The target was a DUF86 domain-containing protein, with this sequence: MKKRGYLIDILQTCELIVKHTQNISFDAFMKNQEKQAAIIYWIECNKMTGMRDVLIHNYADVDYHIVWKVATVDIPDLMEQIKQVLNDEFKH

The starting design was an 88-residue minibinder: EMEARIKKLLDQALEAVKKLRNPNIKGSEVDEVEKAVKKHKKTAEEYFEEVKGYDGEERKLHENQLNAVNELLELAEERIERWRKENA

Folding the sequences together gives this model.
Amino acid sequence: MKKRGYLIDILQTCELIVKHTQNISFDAFMKNQEKQAAIIYWIECNKMTGMRDVLIHNYADVDYHIVWKVATVDIPDLMEQIKQVLNDEFKH
Amino acid sequence: EMEARIKKLLDQALEAVKKLRNPNIKGSEVDEVEKAVKKHKKTAEEYFEEVKGYDGEERKLHENQLNAVNELLELAEERIERWRKENA
Repeated sequence: MKKRGYLIDILQTCELIVKHTQNISFDAFMKNQEKQAAIIYWIECNKMTGMRDVLIHNYADVDYHIVWKVATVDIPDLMEQIKQVLNDEFKH
Repeated sequence: EMEARIKKLLDQALEAVKKLRNPNIKGSEVDEVEKAVKKHKKTAEEYFEEVKGYDGEERKLHENQLNAVNELLELAEERIERWRKENA
């Protein structure tokens, strides 16, 4: 098992979500079912968000405002926290 | 629910690492973080035992989350050790 492999996996998923939301608007997201499905899939792969339980219980009642907030607010924040955790700059 | 408990523990581990990123952290604060890290490690060990009662994918999800917690706590321990050597 790689040292910090679980944290690295989380970071990689966060980076995918950010990459695929950084150049679209909320309005474009709401009109694009393929983008919605991809973002939900990557959020489910991100083990730290807790979103998986919501999606498992209520697929028909997905609140895309919450999905968008998670993808564009919570995920970038988590990504930054993980990057800083993995960065050993205190050596400087 | 176990997922919520593990998420809270993960947030606590992230907070410990965040405090150690402060370049002006005081020795008394490092001592407090070290004590919290030891407590969180014990909690994680207890949760690893509890999740053995889950089956299949749910157990694996819980174990992966707990492994991420342990990685954060190990990072915290490494930063505490480095801080103490640099400020000895």

The site took in the target's R4 and the helix beginning at G5, Y6 and L7, the stretch from K47 to D53, and a helical face around Q84 and V85. The binder lay against it mainly through helix 3, with help from helix 1. All structures and binding effects described here were computed, and none was measured. Each candidate was built on the template, meaning the best design so far, which at first was the starting design.

Under E3N, R21Y and E78R together, predicted binding to the target was worse. In the template, binder R21 hydrogen-bonded to target Q84, and binder E78 formed a salt bridge with target R4. Reversing that charge could have cost more than was saved by removing the binder's acidic E3 from beside target D53, but the candidate had no reliable pose in which to check this.

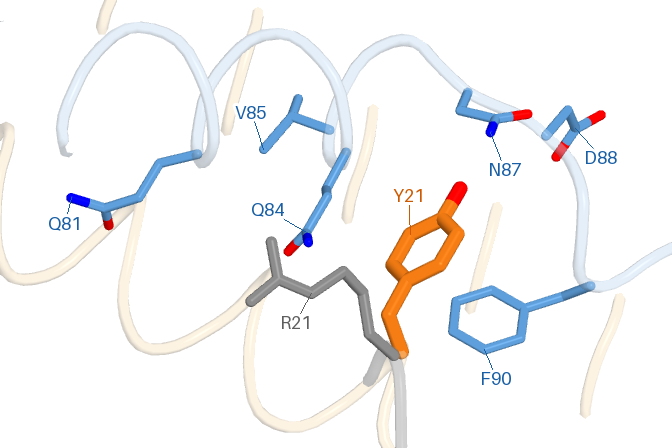
R21Y is overlaid on the template's pose near target Q84, V85 and D88, with the old side chain gray, the new one orange and target residues blue. In every panel, a dashed line is a polar contact in that particular model; only those that persist from model to model count as bonds in the text.

For the candidate carrying N67V, E71L and R79Q, the computed result was a loss relative to the template. Binder N67 had hydrogen-bonded to target Y6, and binder E71 to the backbone of target G5, Y6 and L7, while binder R79 had no consistent partner. Valine and leucine side chains cannot make those bonds, which may be why the complex became uncertain.

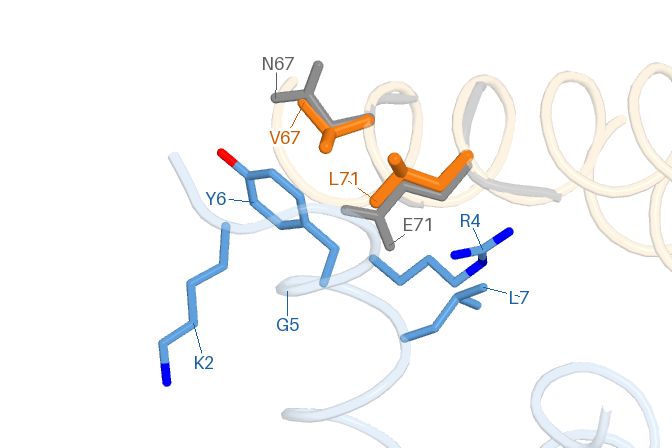
E71L and N67V are laid onto the template's pose beside target R4, G5, Y6 and L7.

With E71D alone, the binder was predicted to hold the target less firmly. The glutamate had sat at the start of a target helix, where exposed backbone amides welcome a carboxylate. Aspartate keeps the charge but is one methylene shorter, and it gave no convincing pose, suggesting that reach mattered here.

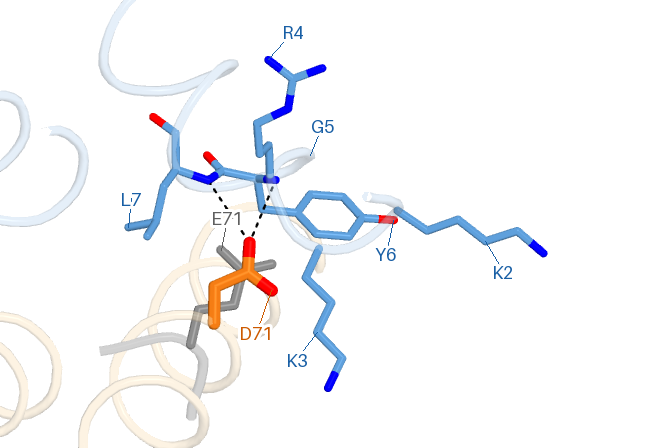
E71D is shown with target R4, G5, Y6 and L7.

Under E3K and E71Q, modelled binding was worse. Lysine at binder position 3 might have complemented target D53, yet the binder could not be placed with confidence. Glutamine has the length of glutamate without its charge, so a poorer match to the target's G5 to L7 backbone was plausible, although the two swaps were not separated.

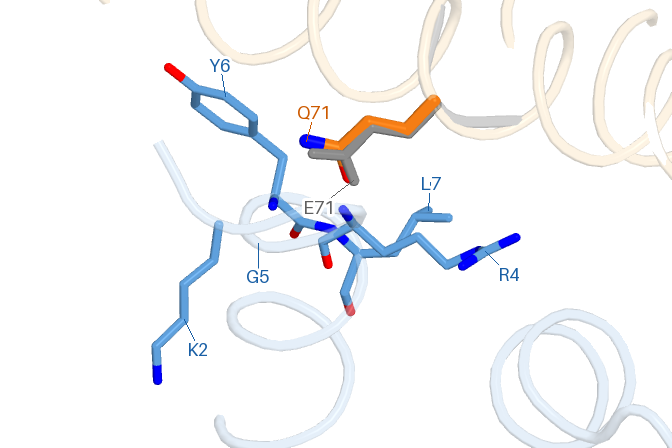
E71Q is superimposed on the template's pose next to target R4 through L7.

The V17I and L75R candidate came out as a predicted loss against the template. Binder V17 had rested on target V85, and binder L75 on target R4. An arginine at 75 would put like charges together, and isoleucine at 17 might crowd the target's valine. With no dependable pose, either could have been responsible.

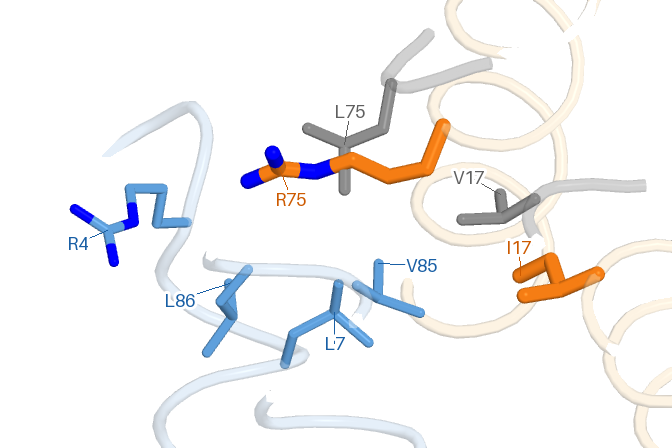
L75R and V17I appear with target R4, L7, V85 and L86.

With R21M and L72M, the binder's expected hold on the target was weaker. Methionine could not replace the hydrogen bond from binder R21 to target Q84. At binder position 72 it put a more flexible chain where leucine had nestled against target L7 and V85. The new contacts could not be established.

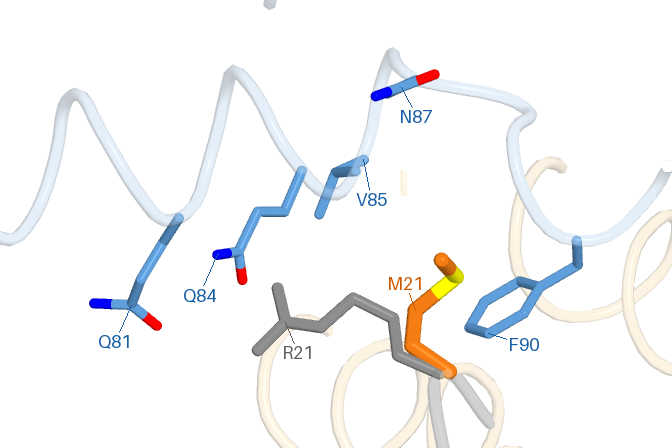
R21M is drawn on the template's pose near target Q81, Q84 and V85.

Under R21V by itself, predicted binding was worse. Short, nonpolar valine could hardly reproduce the arginine's packing and hydrogen bond with target Q84, and the binding mode became unclear. This single swap suggested that the long polar side chain on helix 1 was useful in its own right.

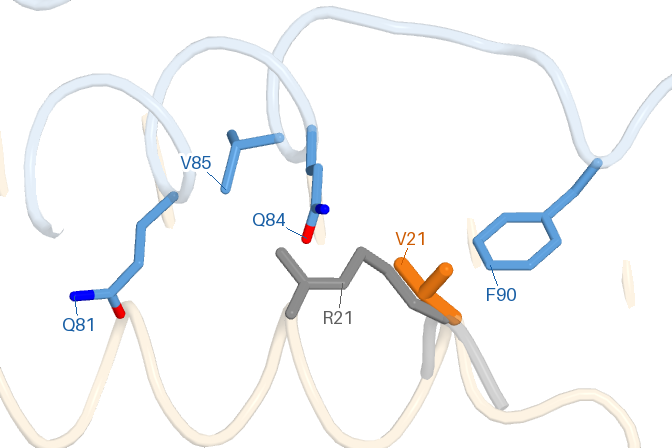
R21V is overlaid on the template's pose alongside target Q81, Q84, V85 and F90.

For N67E with E78D, the computed outcome was a loss. One swap put a charge where the binder's neutral amide had bonded to target Y6, and the other shortened the acid that reached target R4. Either might have loosened helix 3, but no trustworthy pose emerged to distinguish them.

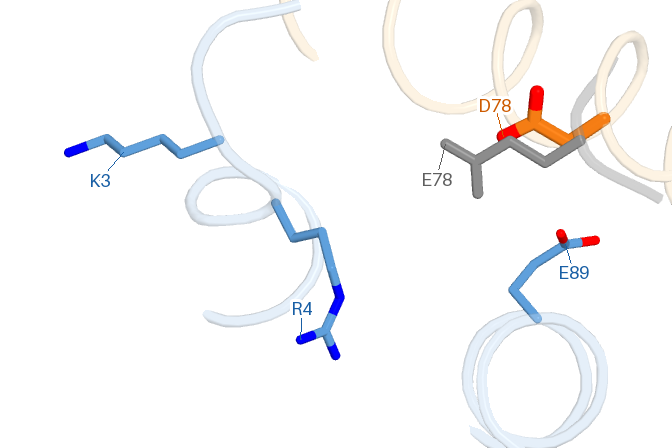
E78D is shown beside target K3, R4 and E89.

With R79F, the binder was modelled as holding the target less firmly. Binder R79 had made no persistent contact, and the candidate's placement was uncertain, so the contacts did not explain this result. The starting design remained the template.

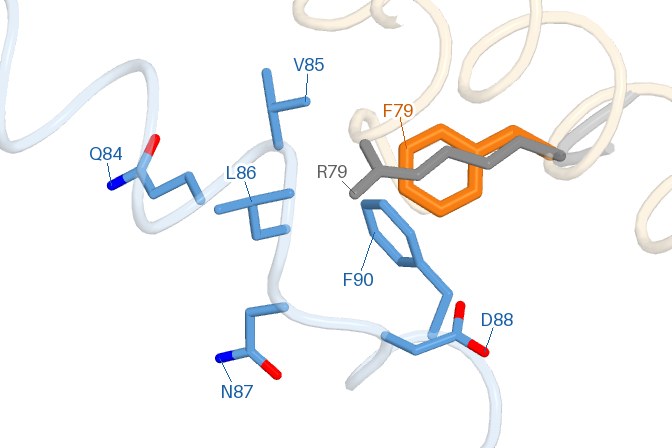
R79F is laid onto the template's pose near target V85, L86 and D88.

Under V17S, predicted binding to the target was better. The valine on binder helix 1 had packed against target V85, whereas serine only grazed it. The pose shifted, bringing binder K7 and Q65 onto target M48 and binder R82 onto target H92. The smaller side chain may have let the helices settle differently, trading local packing for contact elsewhere. This candidate became the template.

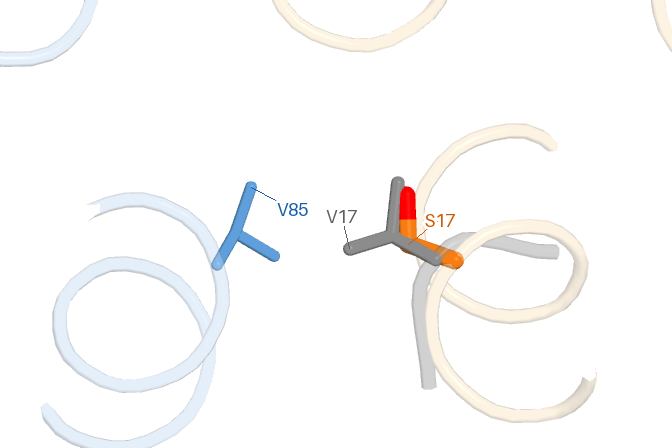
V17S is shown next to target V85.

For E58D with R79K, the computed result was roughly parity with the template. Binder E58 had only brushed target R52, and aspartate formed a salt bridge there. Meanwhile binder R79, which in the shifted pose bridged to target D88, gave way to a lysine that scarcely reached it. Binder N64 also picked up contact with target K47. The gains and the loss may have cancelled, and neither swap was kept.

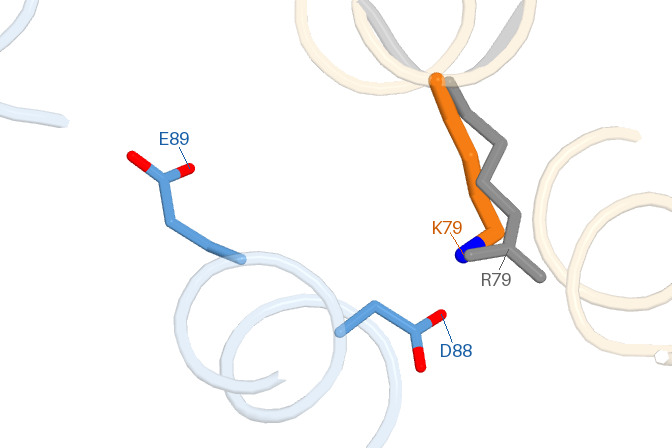
R79K appears with target D88 and E89.

With E71S, the binder's predicted grip was weaker. The glutamate had still been lying against target R4, Y6 and L7 and bonding to the backbone of G5 to L7. Serine offers neither its reach nor its charge, and no well-defined complex resulted, in keeping with the earlier swaps at this position.

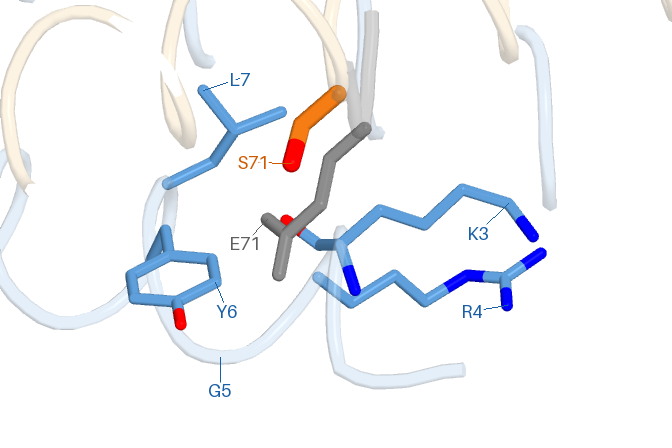
E71S is shown against target K3 through L7.

Under K7G and L75I, modelled binding was better. Binder K7 had lain on target M48 and T49, while glycine made only glancing contact with M48 and G50. Isoleucine at binder position 75 met the same target residues as leucine had, namely R4, V85 and E89. Its branching may have fitted them better, but the contacts gave no clear reason for the gain, and neither swap was tested alone. Both were carried forward.

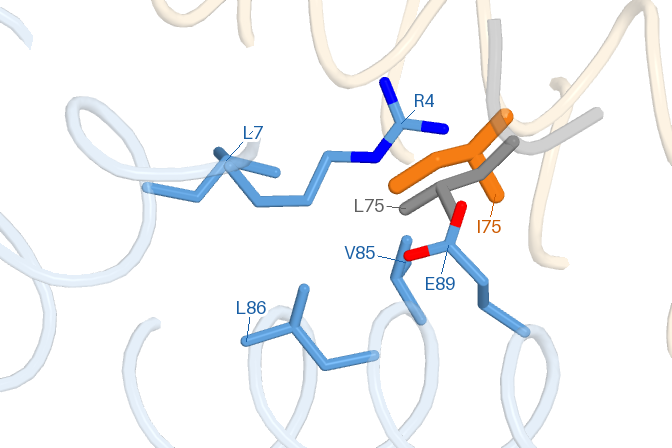
L75I is shown among target R4, L7, V85, L86 and E89.

For G7K, L61F and N64D together, the predicted result was a large gain over the template. The restored binder lysine lay along target M48, T49 and G50 and hydrogen-bonded to the M48 backbone. Binder L61 had touched target K47, and phenylalanine spanned both K47 and R52, whose long side chains suit an aromatic face. Aspartate at binder position 64 kept the asparagine's contact with target Y6 and added packing and a salt bridge with K47.

Nearby, binder E3 left target K47 for G50 and gained hydrogen bonds to the backbone of M51 and R52, while binder A68 lost contact with target Y6. A closer match to this basic stretch of the target probably underlay the gain, though no one swap could be credited. All three entered the template.

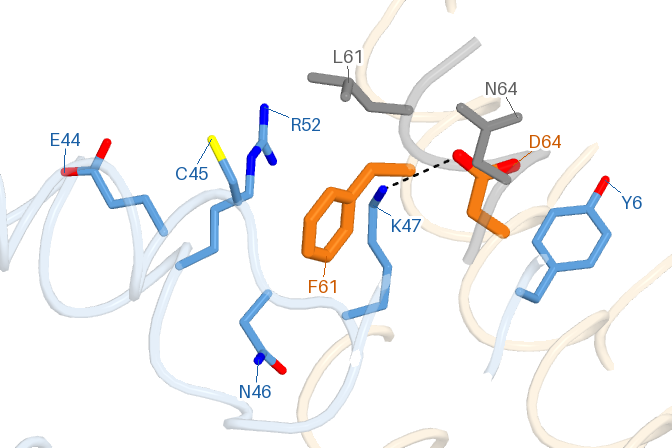
L61F and N64D are shown with target Y6, N46, K47 and R52.

With E71F and E74F, the binder was predicted to hold the target far less firmly. Phenylalanines could supply neither the bonds from binder E71 to the target backbone nor the salt bridge from binder E74 to target R4. No credible pose remained, plausibly because bulky nonpolar rings now faced groups that needed polar partners.

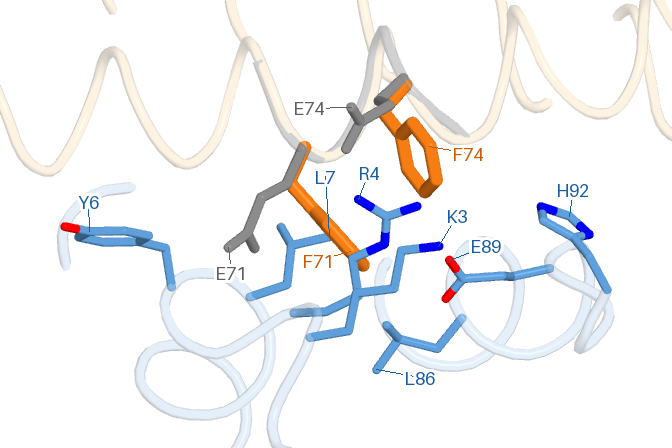
E71F and E74F are superimposed on the template's pose near target R4, Y6, L7 and E89.

Under L10F, computed binding was essentially unaffected. Binder L10 had touched target M48, and the ring extended to L7, L78 and I82 as well. Binder Q65 and R82 gained contact with target M48 and H92, respectively, but binder K7 came off target T49 and G50, and binder L14 came off M48. The larger residue seemed to redistribute packing without improving it, and it was not adopted.

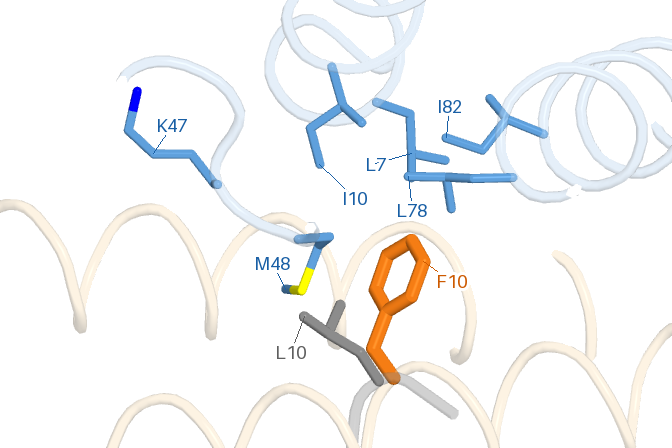
L10F is shown with target L7, I10, M48, L78 and I82.

The best design overall differed from the start by V17S, L61F, N64D and L75I, with lysine back at position 7, and its predicted binding was far better. Its sequence was: EMEARIKKLLDQALEASKKLRNPNIKGSEVDEVEKAVKKHKKTAEEYFEEVKGYDGEERKFHEDQLNAVNELLEIAEERIERWRKENA

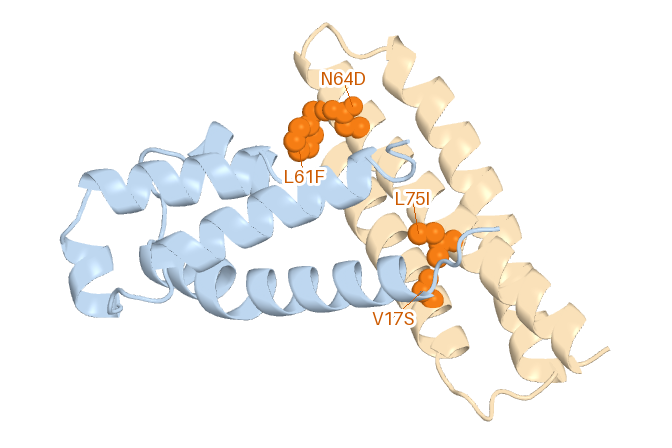
The whole final complex is shown with the target pale blue, the binder pale orange and the side chains that differ from the start as orange spheres.

The predictions most consistently favored a glutamate at binder position 71, with the length and charge to meet the backbone of target G5 to L7. Around it, the best design kept a neutral amide at 67 for target Y6, glutamates at 74 and 78 for target R4, and branched aliphatic residues at 72 and 75 against target V85. Along the target's K47 to R52 stretch, the favored combination was an aromatic ring at binder position 61, an acid at 64 and lysine at 7, with binder E3 bonding to the target backbone. On helix 1, the predictions also preferred a small serine at 17 and an arginine at 21, which ended up paired with target D88, as did binder R79.

They disfavored shortening or neutralizing binder E71, and putting hydrophobic residues at 21 or 79. Candidates that set an arginine opposite target R4 also fared worse, though each carried other swaps. Extra bulk at binder position 10 brought no predicted benefit, so any added contact is best weighed against what it displaces.